Redesigning a nanobody against a heavy metal-associated domain protein

The starting design was a 125-residue nanobody (VHH) that sat across a helix and a neighbouring strand of its target, a heavy metal-associated domain protein from Eubacteriales. All structures and outcomes described here were predicted by computation, and none was tested experimentally.

Target sequence: MTKVFINGMSCEHCVNRVKQALEAIGGLSAVRVDLNGRCATFEGKASNAALISAIEEIGFEVSKIEDDE

Starting nanobody: QVQLVETGGGLVQTGGSLRLSCKASGRTETTYSMGWFRQAPGKERDFVAKIMLFGGSITYADSVKGRFTISRDNASNMVYLLMNNLKPEDTAVYYCAARALVPISDSVYEPVYYWGQGTQVTVSS

Structure prediction before any mutation:
Amino acid sequence: MTKVFINGMSCEHCVNRVKQALEAIGGLSAVRVDLNGRCATFEGKASNAALISAIEEIGFEVSKIEDDE
Amino acid sequence: QVQLVETGGGLVQTGGSLRLSCKASGRTETTYSMGWFRQAPGKERDFVAKIMLFGGSITYADSVKGRFTISRDNASNMVYLLMNNLKPEDTAVYYCAARALVPISDSVYEPVYYWGQGTQVTVSS
């Protein structure tokens, strides 16, 4: 499981945008976005560069990535 | 560590143009974005522009949209800031910045900033 911490999410619309951006990467599953936790979680593998690009291109900021197994 | 060196600053009249250059060297493979910030005397360092290195997405501060253009030469690790229609309020030290995602433990990664020493841009009225 990978957890990506995201600054700038303020509403449920932001949650949907992040979820769609991560799902567009390909190879990820079980994508969940937690507005109160300011994070997204998923299974599968993507490079850190791809994760950051997906999130920052839609206007949010990655503050940390945790890659727990 | 990433080293950044800015060039191209100087004195220019209102309405003029300058092109800033930034050369990145060192461990640049962990860098995911590069950009420019500026700091006027007595003010905090303000965002100007950034480019994402893997998607090519570009972001500008509202105050420079339509006047400034950021670009990158992937082969040379150079990032440029073309500044057109300069105004006195653009006067500042301009800093090149790079963001890299670095491991802080076996499973945790955090973004860090690397900064150049800055180049002075002065716009006379």
């Amino acid at each position: 499981m990978t957890k990506v911490f995201i600054n700038g999410m303020s509403c449920e619309h932001c949650v949907n945008r992040v979820k769609q951006a991560l799902e567009a990467i390909g190879g990820l599953s079980a994508v969940r976005v937690d507005l109160n936790g300011r994070c997204a979680t998923f299974e599968g593998k993507a490079s850190n560069a791809a994760l950051i690009s997906a999130i920052e291109e839609i206007g949010f900021e990655v503050s940390k990535i945790e890659d727990d197994e | 560590q990433v080293q950044l060196v800015e060039t191209g600053g100087g004195l220019v009249q209102t309405g003029g143009s300058l092109r800033l250059s930034c050369k990145a060297s060192g461990r640049t493979e962990t860098t995911y974005s590069m950009g420019w910030f500026r700091q006027a005397p007595g003010k905090e360092r303000d965002f100007v522009a950034k480019i994402m290195l893997f998607g090519g997405s570009i972001t500008y501060a509202d105050s420079v949209k339509g006047r400034f253009t950021i670009s990158r030469d992937n082969a040379s690790n150079m990032v440029y800031l073309l500044m057109n229609n300069l105004k006195p309020e653009d006067t500042a030290v301009y800093y090149c910045a790079a963001r890299a995602l670095v491991p802080i433990s076996d499973s945790v990664y955090e973004p860090v900033y690397y900064w150049g020493q800055g180049t002075q841009v002065t716009v006379s009225s």

Residues are numbered sequentially along each chain, without an antibody numbering scheme. The nanobody's Y32 (CDR1), M52 (CDR2) and L101 (CDR3) gathered around I52 on the target helix, while its CDR2 residues F54 and S57 met target A49 and E57. Nanobody K50 and R99 formed salt bridges to target E56. CDR3 residues 107 to 111 ran along the target strand, held by backbone hydrogen bonds.

The first design, S107->P in CDR3, had lower predicted affinity than the start. The serine had hydrogen-bonded to target D68 and paired backbone to backbone with target D67. With proline, the nanobody could not be placed reliably, perhaps because proline lacks both a hydroxyl and a backbone NH and restricts the shape of the loop.

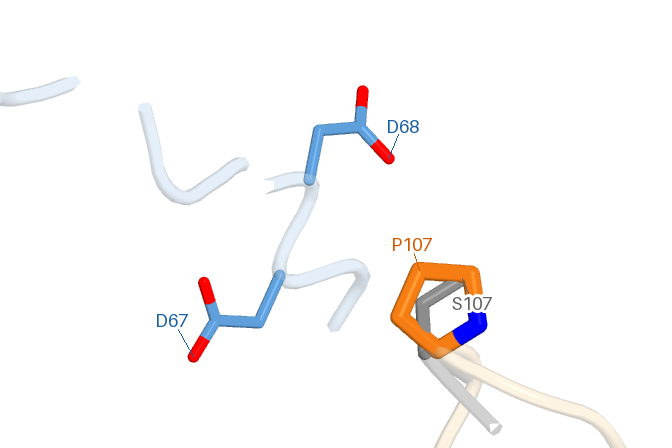
S107->P beside target D67 and D68, with the old side chain in gray, the new one in orange and target residues in blue. In every panel, a dashed line is a polar contact in that particular model; the text counts only contacts that most of the models share.

F54->P + G55->F in CDR2 was predicted to diminish binding. F54 had rested on target A49 and G55 had only grazed target E57, but the new complex was too uncertain to assign contacts. Either adding a proline or replacing a flexible glycine could have distorted the loop.

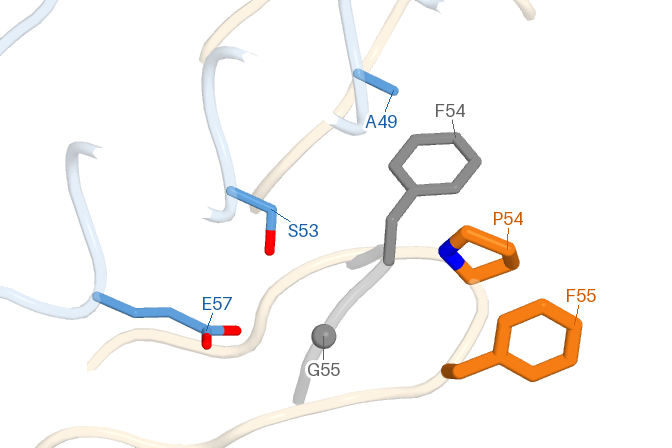
F54->P + G55->F with target A49, S53 and E57.

With M52->D + L101->E, predicted affinity was far lower. Both original side chains had touched target I52, and L101 had also reached target N48 and I65. No dependable binding arrangement emerged, plausibly because burying carboxylates against a hydrophobic patch on an acidic target is costly.

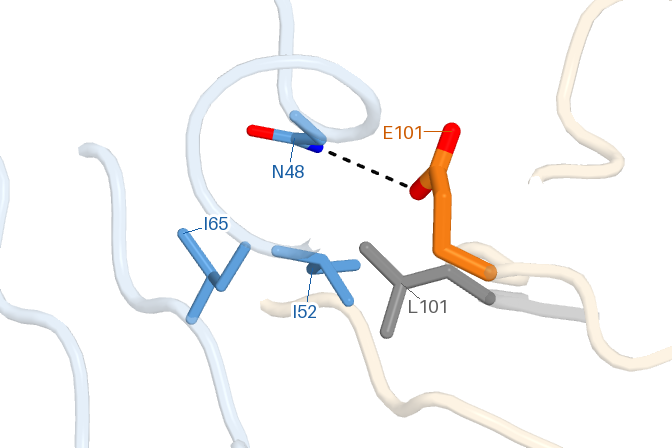
L101->E with target N48, I52 and I65.

G55->Q + V108->L lowered predicted affinity. V108 had lain against K64 and E66 on the target strand, with G55 at the fringe of the site. The modelled placement became unreliable, leaving no new contacts to show which substitution mattered.

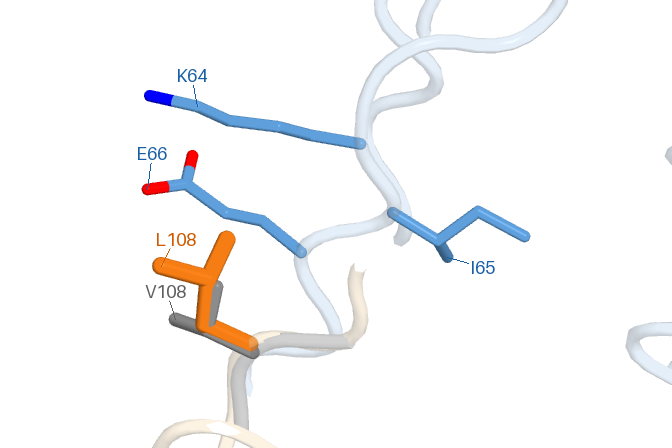
V108->L with target K64, I65 and E66.

Y109->V in CDR3 left predicted affinity about the same and was not kept. Valine preserved the backbone hydrogen bond to target I65 and also packed against that residue. However, nanobody M52 lost contact with target I52 and nanobody L101 with target I65, so gains and losses may have cancelled.

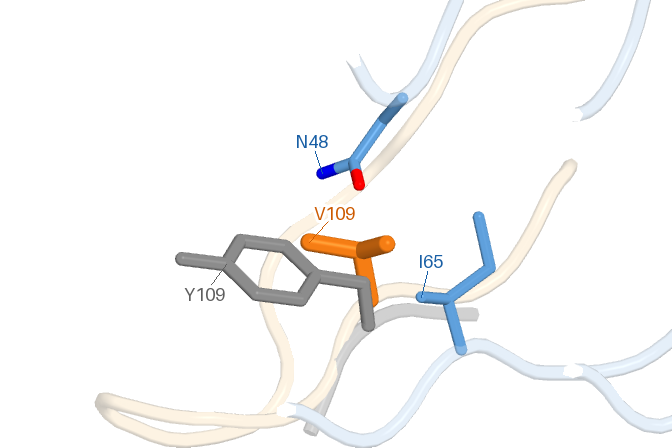
Y109->V with target N48 and I65.

T31->I + L101->F made little difference to predicted binding, and the start remained the running best. Neither residue at CDR1 position 31 engaged the target consistently. F101 retained target I52 and I65 while trading N48 for the strand's V62 and K64, suggesting room for a larger hydrophobic group without a clear reward.

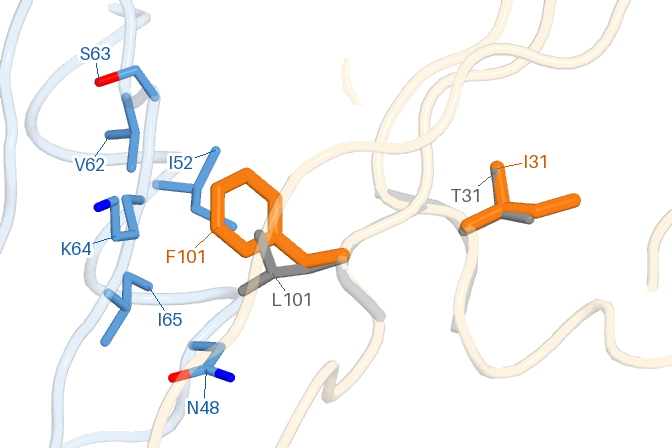
T31->I + L101->F with target N48, I52 and V62 to I65.

After F54->L, predicted affinity was essentially unchanged, and the substitution was not carried forward. Leucine touched A50 and S53 on the target helix as well as the original A49. An aliphatic side chain could apparently stand in for the ring, although the wider contact brought no evident gain.

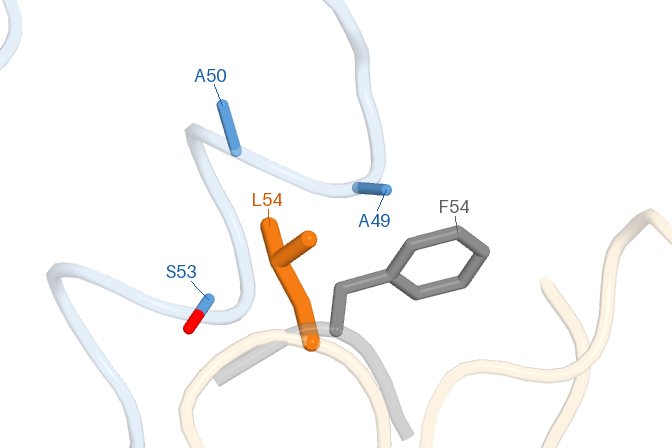
F54->L with target A49, A50 and S53.

S57->F in CDR2 was predicted to boost binding and became the running best. Both serine and phenylalanine lay against target E57. The partner did not change, but the broad ring may have covered more of the hydrocarbon part of the glutamate.

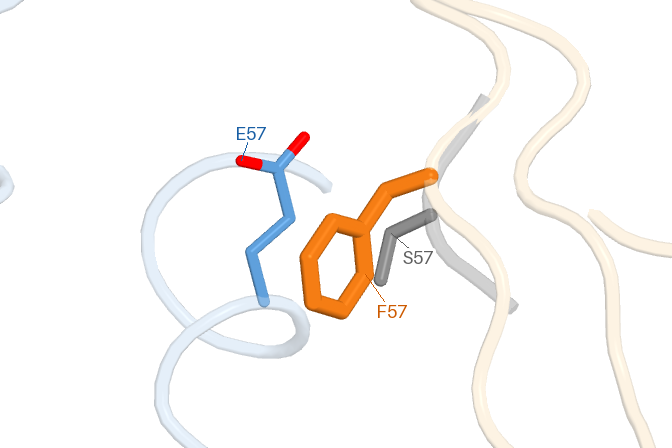
S57->F with target E57.

On this background, V108->L gave lower predicted affinity. Leucine still met target K64 and E66, but nanobody E110 lost its contact with K64. The compact, beta-branched valine probably suited this strand-like segment better and left room for its neighbour.

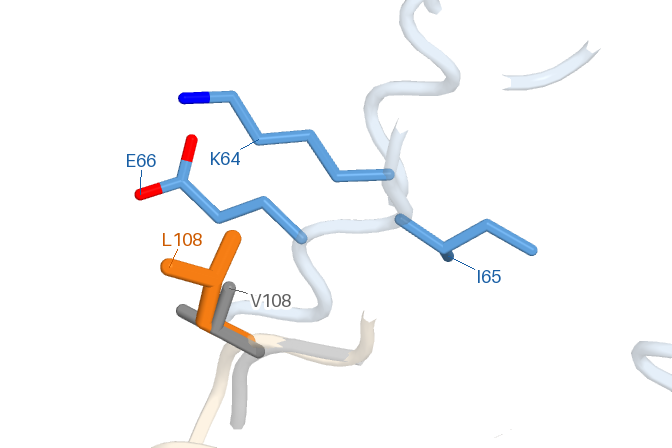
V108->L with target K64, I65 and E66.

Y109->I was predicted to diminish binding. The backbone bond to target I65 survived, and nanobody P111 gained contact with target V62. In CDR2, though, M52 came away from target I52 and F54 lost a backbone hydrogen bond to target S53, hinting that a change on the strand had loosened the fit on the helix.

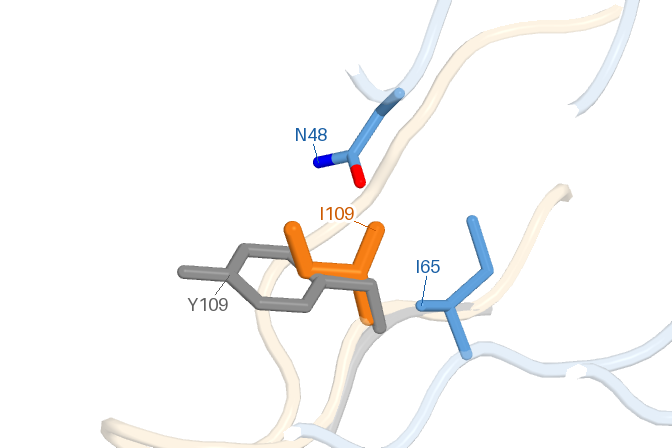
Y109->I with target N48 and I65.

For Y32->R + P111->R, predicted affinity was far lower. Y32 had covered target I52 and P111 had sat against target S63, whereas the new design had no trustworthy placement. Long, charged side chains may fit these close-packed positions poorly, even on an acidic target, though their separate effects were unknown.

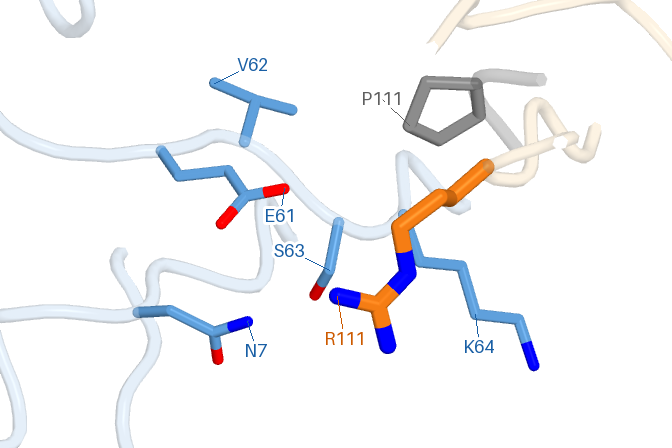
P111->R with target N7 and E61 to K64.

R99->Y + L101->I in CDR3 gave higher predicted affinity, and both substitutions joined F57 in the running best. R99's salt bridges to target E56 and E61 disappeared, and the tyrosine made no lasting contact. I101 kept target I52 but not N48. Meanwhile, nanobody Y32, F54 and Y109 gained packing against target A49, S53 and I65, respectively. A closer overall fit may have outweighed the lost charge pairs, but neither substitution could be credited alone.

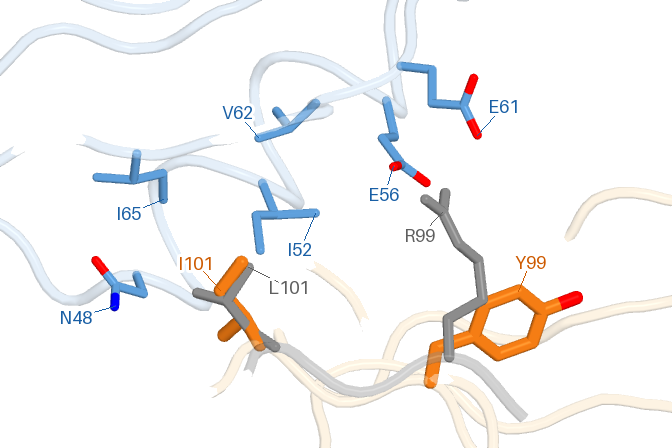
R99->Y + L101->I with target N48, I52, E56, E61, V62 and I65.

T30->S + Y113->N was predicted to boost binding, and the pair was carried forward. CDR1 position 30 had no stable target contact before or after, and asparagine gave up the faint contact between CDR3 Y113 and target E61. The contacts did not explain the improvement.

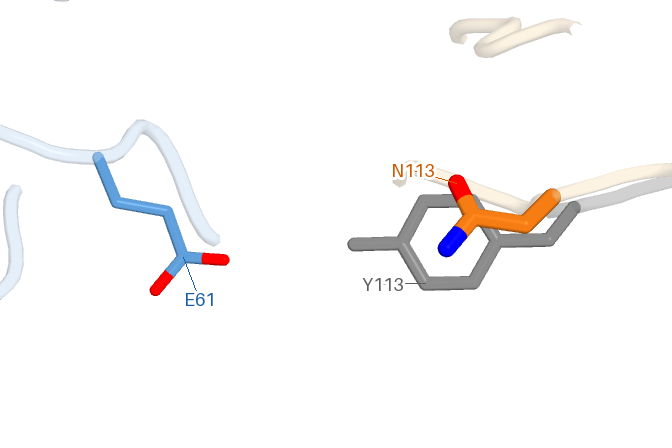
Y113->N with target E61.

F54->D + P111->I was predicted to diminish binding greatly. F54 had covered target A49, A50 and S53, with a backbone hydrogen bond to S53, and P111 had met target S63. The new complex could not be modelled with confidence. A charge facing the alanines would probably be unfavourable, and removing the proline may have unsettled CDR3.

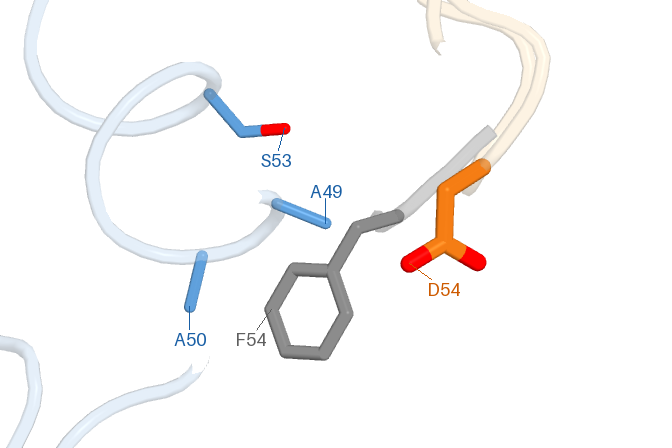
F54->D with target A49, A50 and S53.

The design with V108->N + Y109->F had lower predicted affinity. F109 preserved the tyrosine's backbone bond and packing with target I65. N108 touched target K64 but no longer E66, and nanobody E110 lost K64. This resembled the result with leucine and suggested position 108 as the cause, without isolating it.

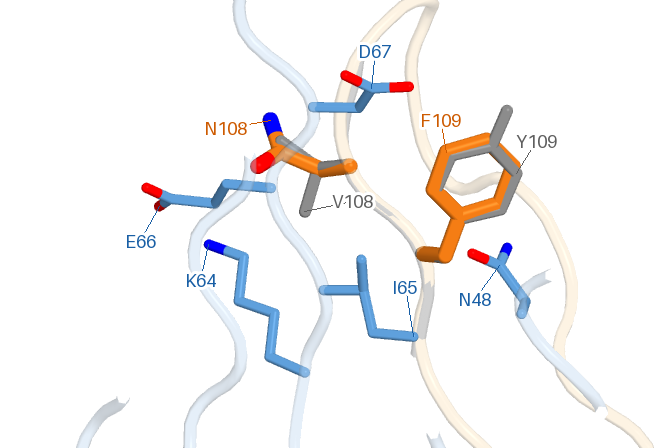
V108->N + Y109->F with target N48 and K64 to D67.

Combining F57->S + I101->M lowered predicted affinity. The restored serine did not hold on to target E57, and methionine kept target I52 but exchanged I65 for V62. A hydrogen bond gained between nanobody S107 and target D68 evidently did not compensate. The result fitted the earlier benefit of F57, although methionine may also have contributed.

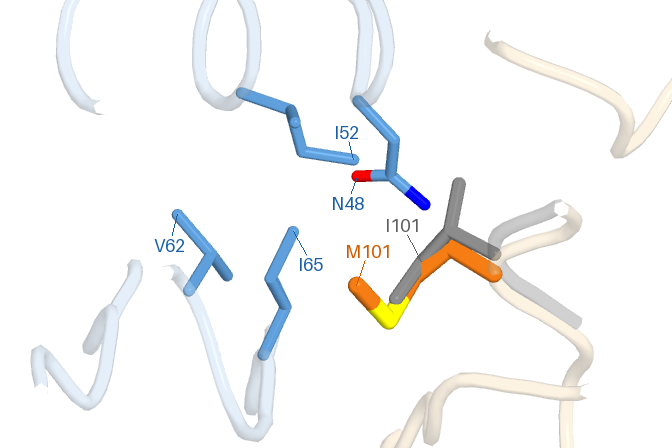
I101->M with target N48, I52, V62 and I65.

F54->L, now made on the altered background, gave higher predicted affinity and entered the running best. Leucine stayed against target A49 and A50 but lacked phenylalanine's packing and backbone bond with target S53, so the contacts alone did not account for the gain. Since the same substitution had been neutral earlier, the intervening changes may have repositioned CDR2 to suit a smaller side chain.

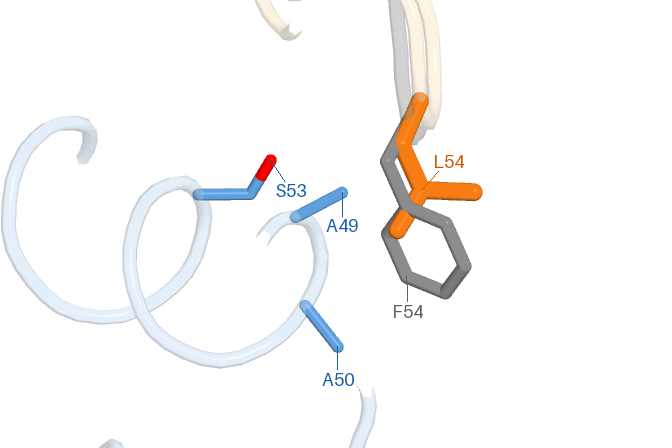
F54->L with target A49, A50 and S53.

F57->R was predicted to diminish binding. Arginine still lay against target E57 and added hydrogen bonds to it. Nanobody G55 also bonded to that glutamate, and nanobody M52 and L54 gained contact with target E56 and S53. The cost of desolvating and ordering a flexible, charged side chain may have exceeded the value of these additions.

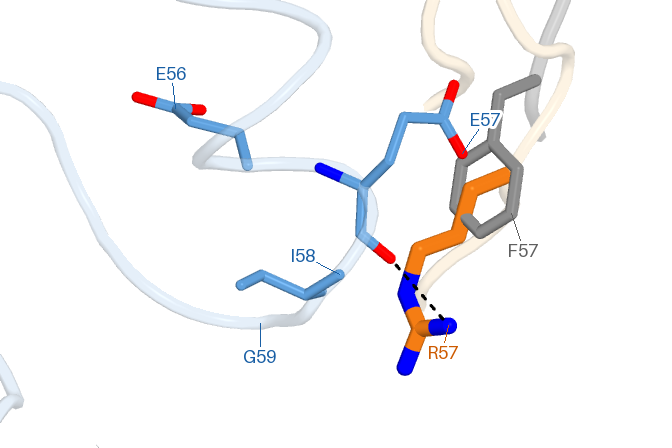
F57->R with target E56, E57, I58 and G59.

The best design overall carried T30->S + F54->L + S57->F + R99->Y + L101->I + Y113->N. Its predicted affinity was far higher than that of the start, and its interface was modelled with confidence.

Final nanobody: QVQLVETGGGLVQTGGSLRLSCKASGRTESTYSMGWFRQAPGKERDFVAKIMLLGGFITYADSVKGRFTISRDNASNMVYLLMNNLKPEDTAVYYCAAYAIVPISDSVYEPVNYWGQGTQVTVSS

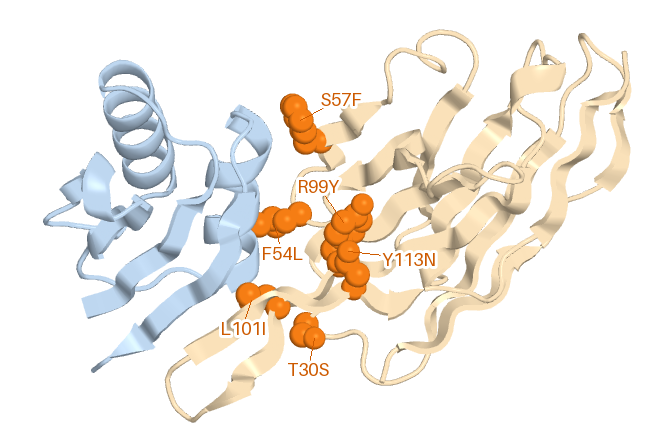
The final complex, with the target in pale blue, the nanobody in pale orange and the side chains that differ from the start as orange spheres.

Overall, the predictions favoured a binder that covered the target helix with largely hydrophobic side chains: Y32, M52 and I101 around target I52, L54 on target A49 and A50, and an aromatic F57 against target E57. Nanobody K50 kept its salt bridge to target E56, though it was never varied, while those of R99 were dispensable. Along the strand, the favoured design paired the backbones of S107 and Y109 with target D67 and I65, set a compact V108 against target K64 and E66, and kept E110 and P111 on target K64 and S63.

The predictions argued against proline at nanobody position 107, leucine at 108, isoleucine at 109 and arginine at 57. They also disfavoured new charges at nanobody positions 32, 52, 54, 101 and 111, although these were only tried in pairs. Well-fitting nonpolar side chains and preserved backbone pairing appeared to matter more to predicted binding than extra polar contacts.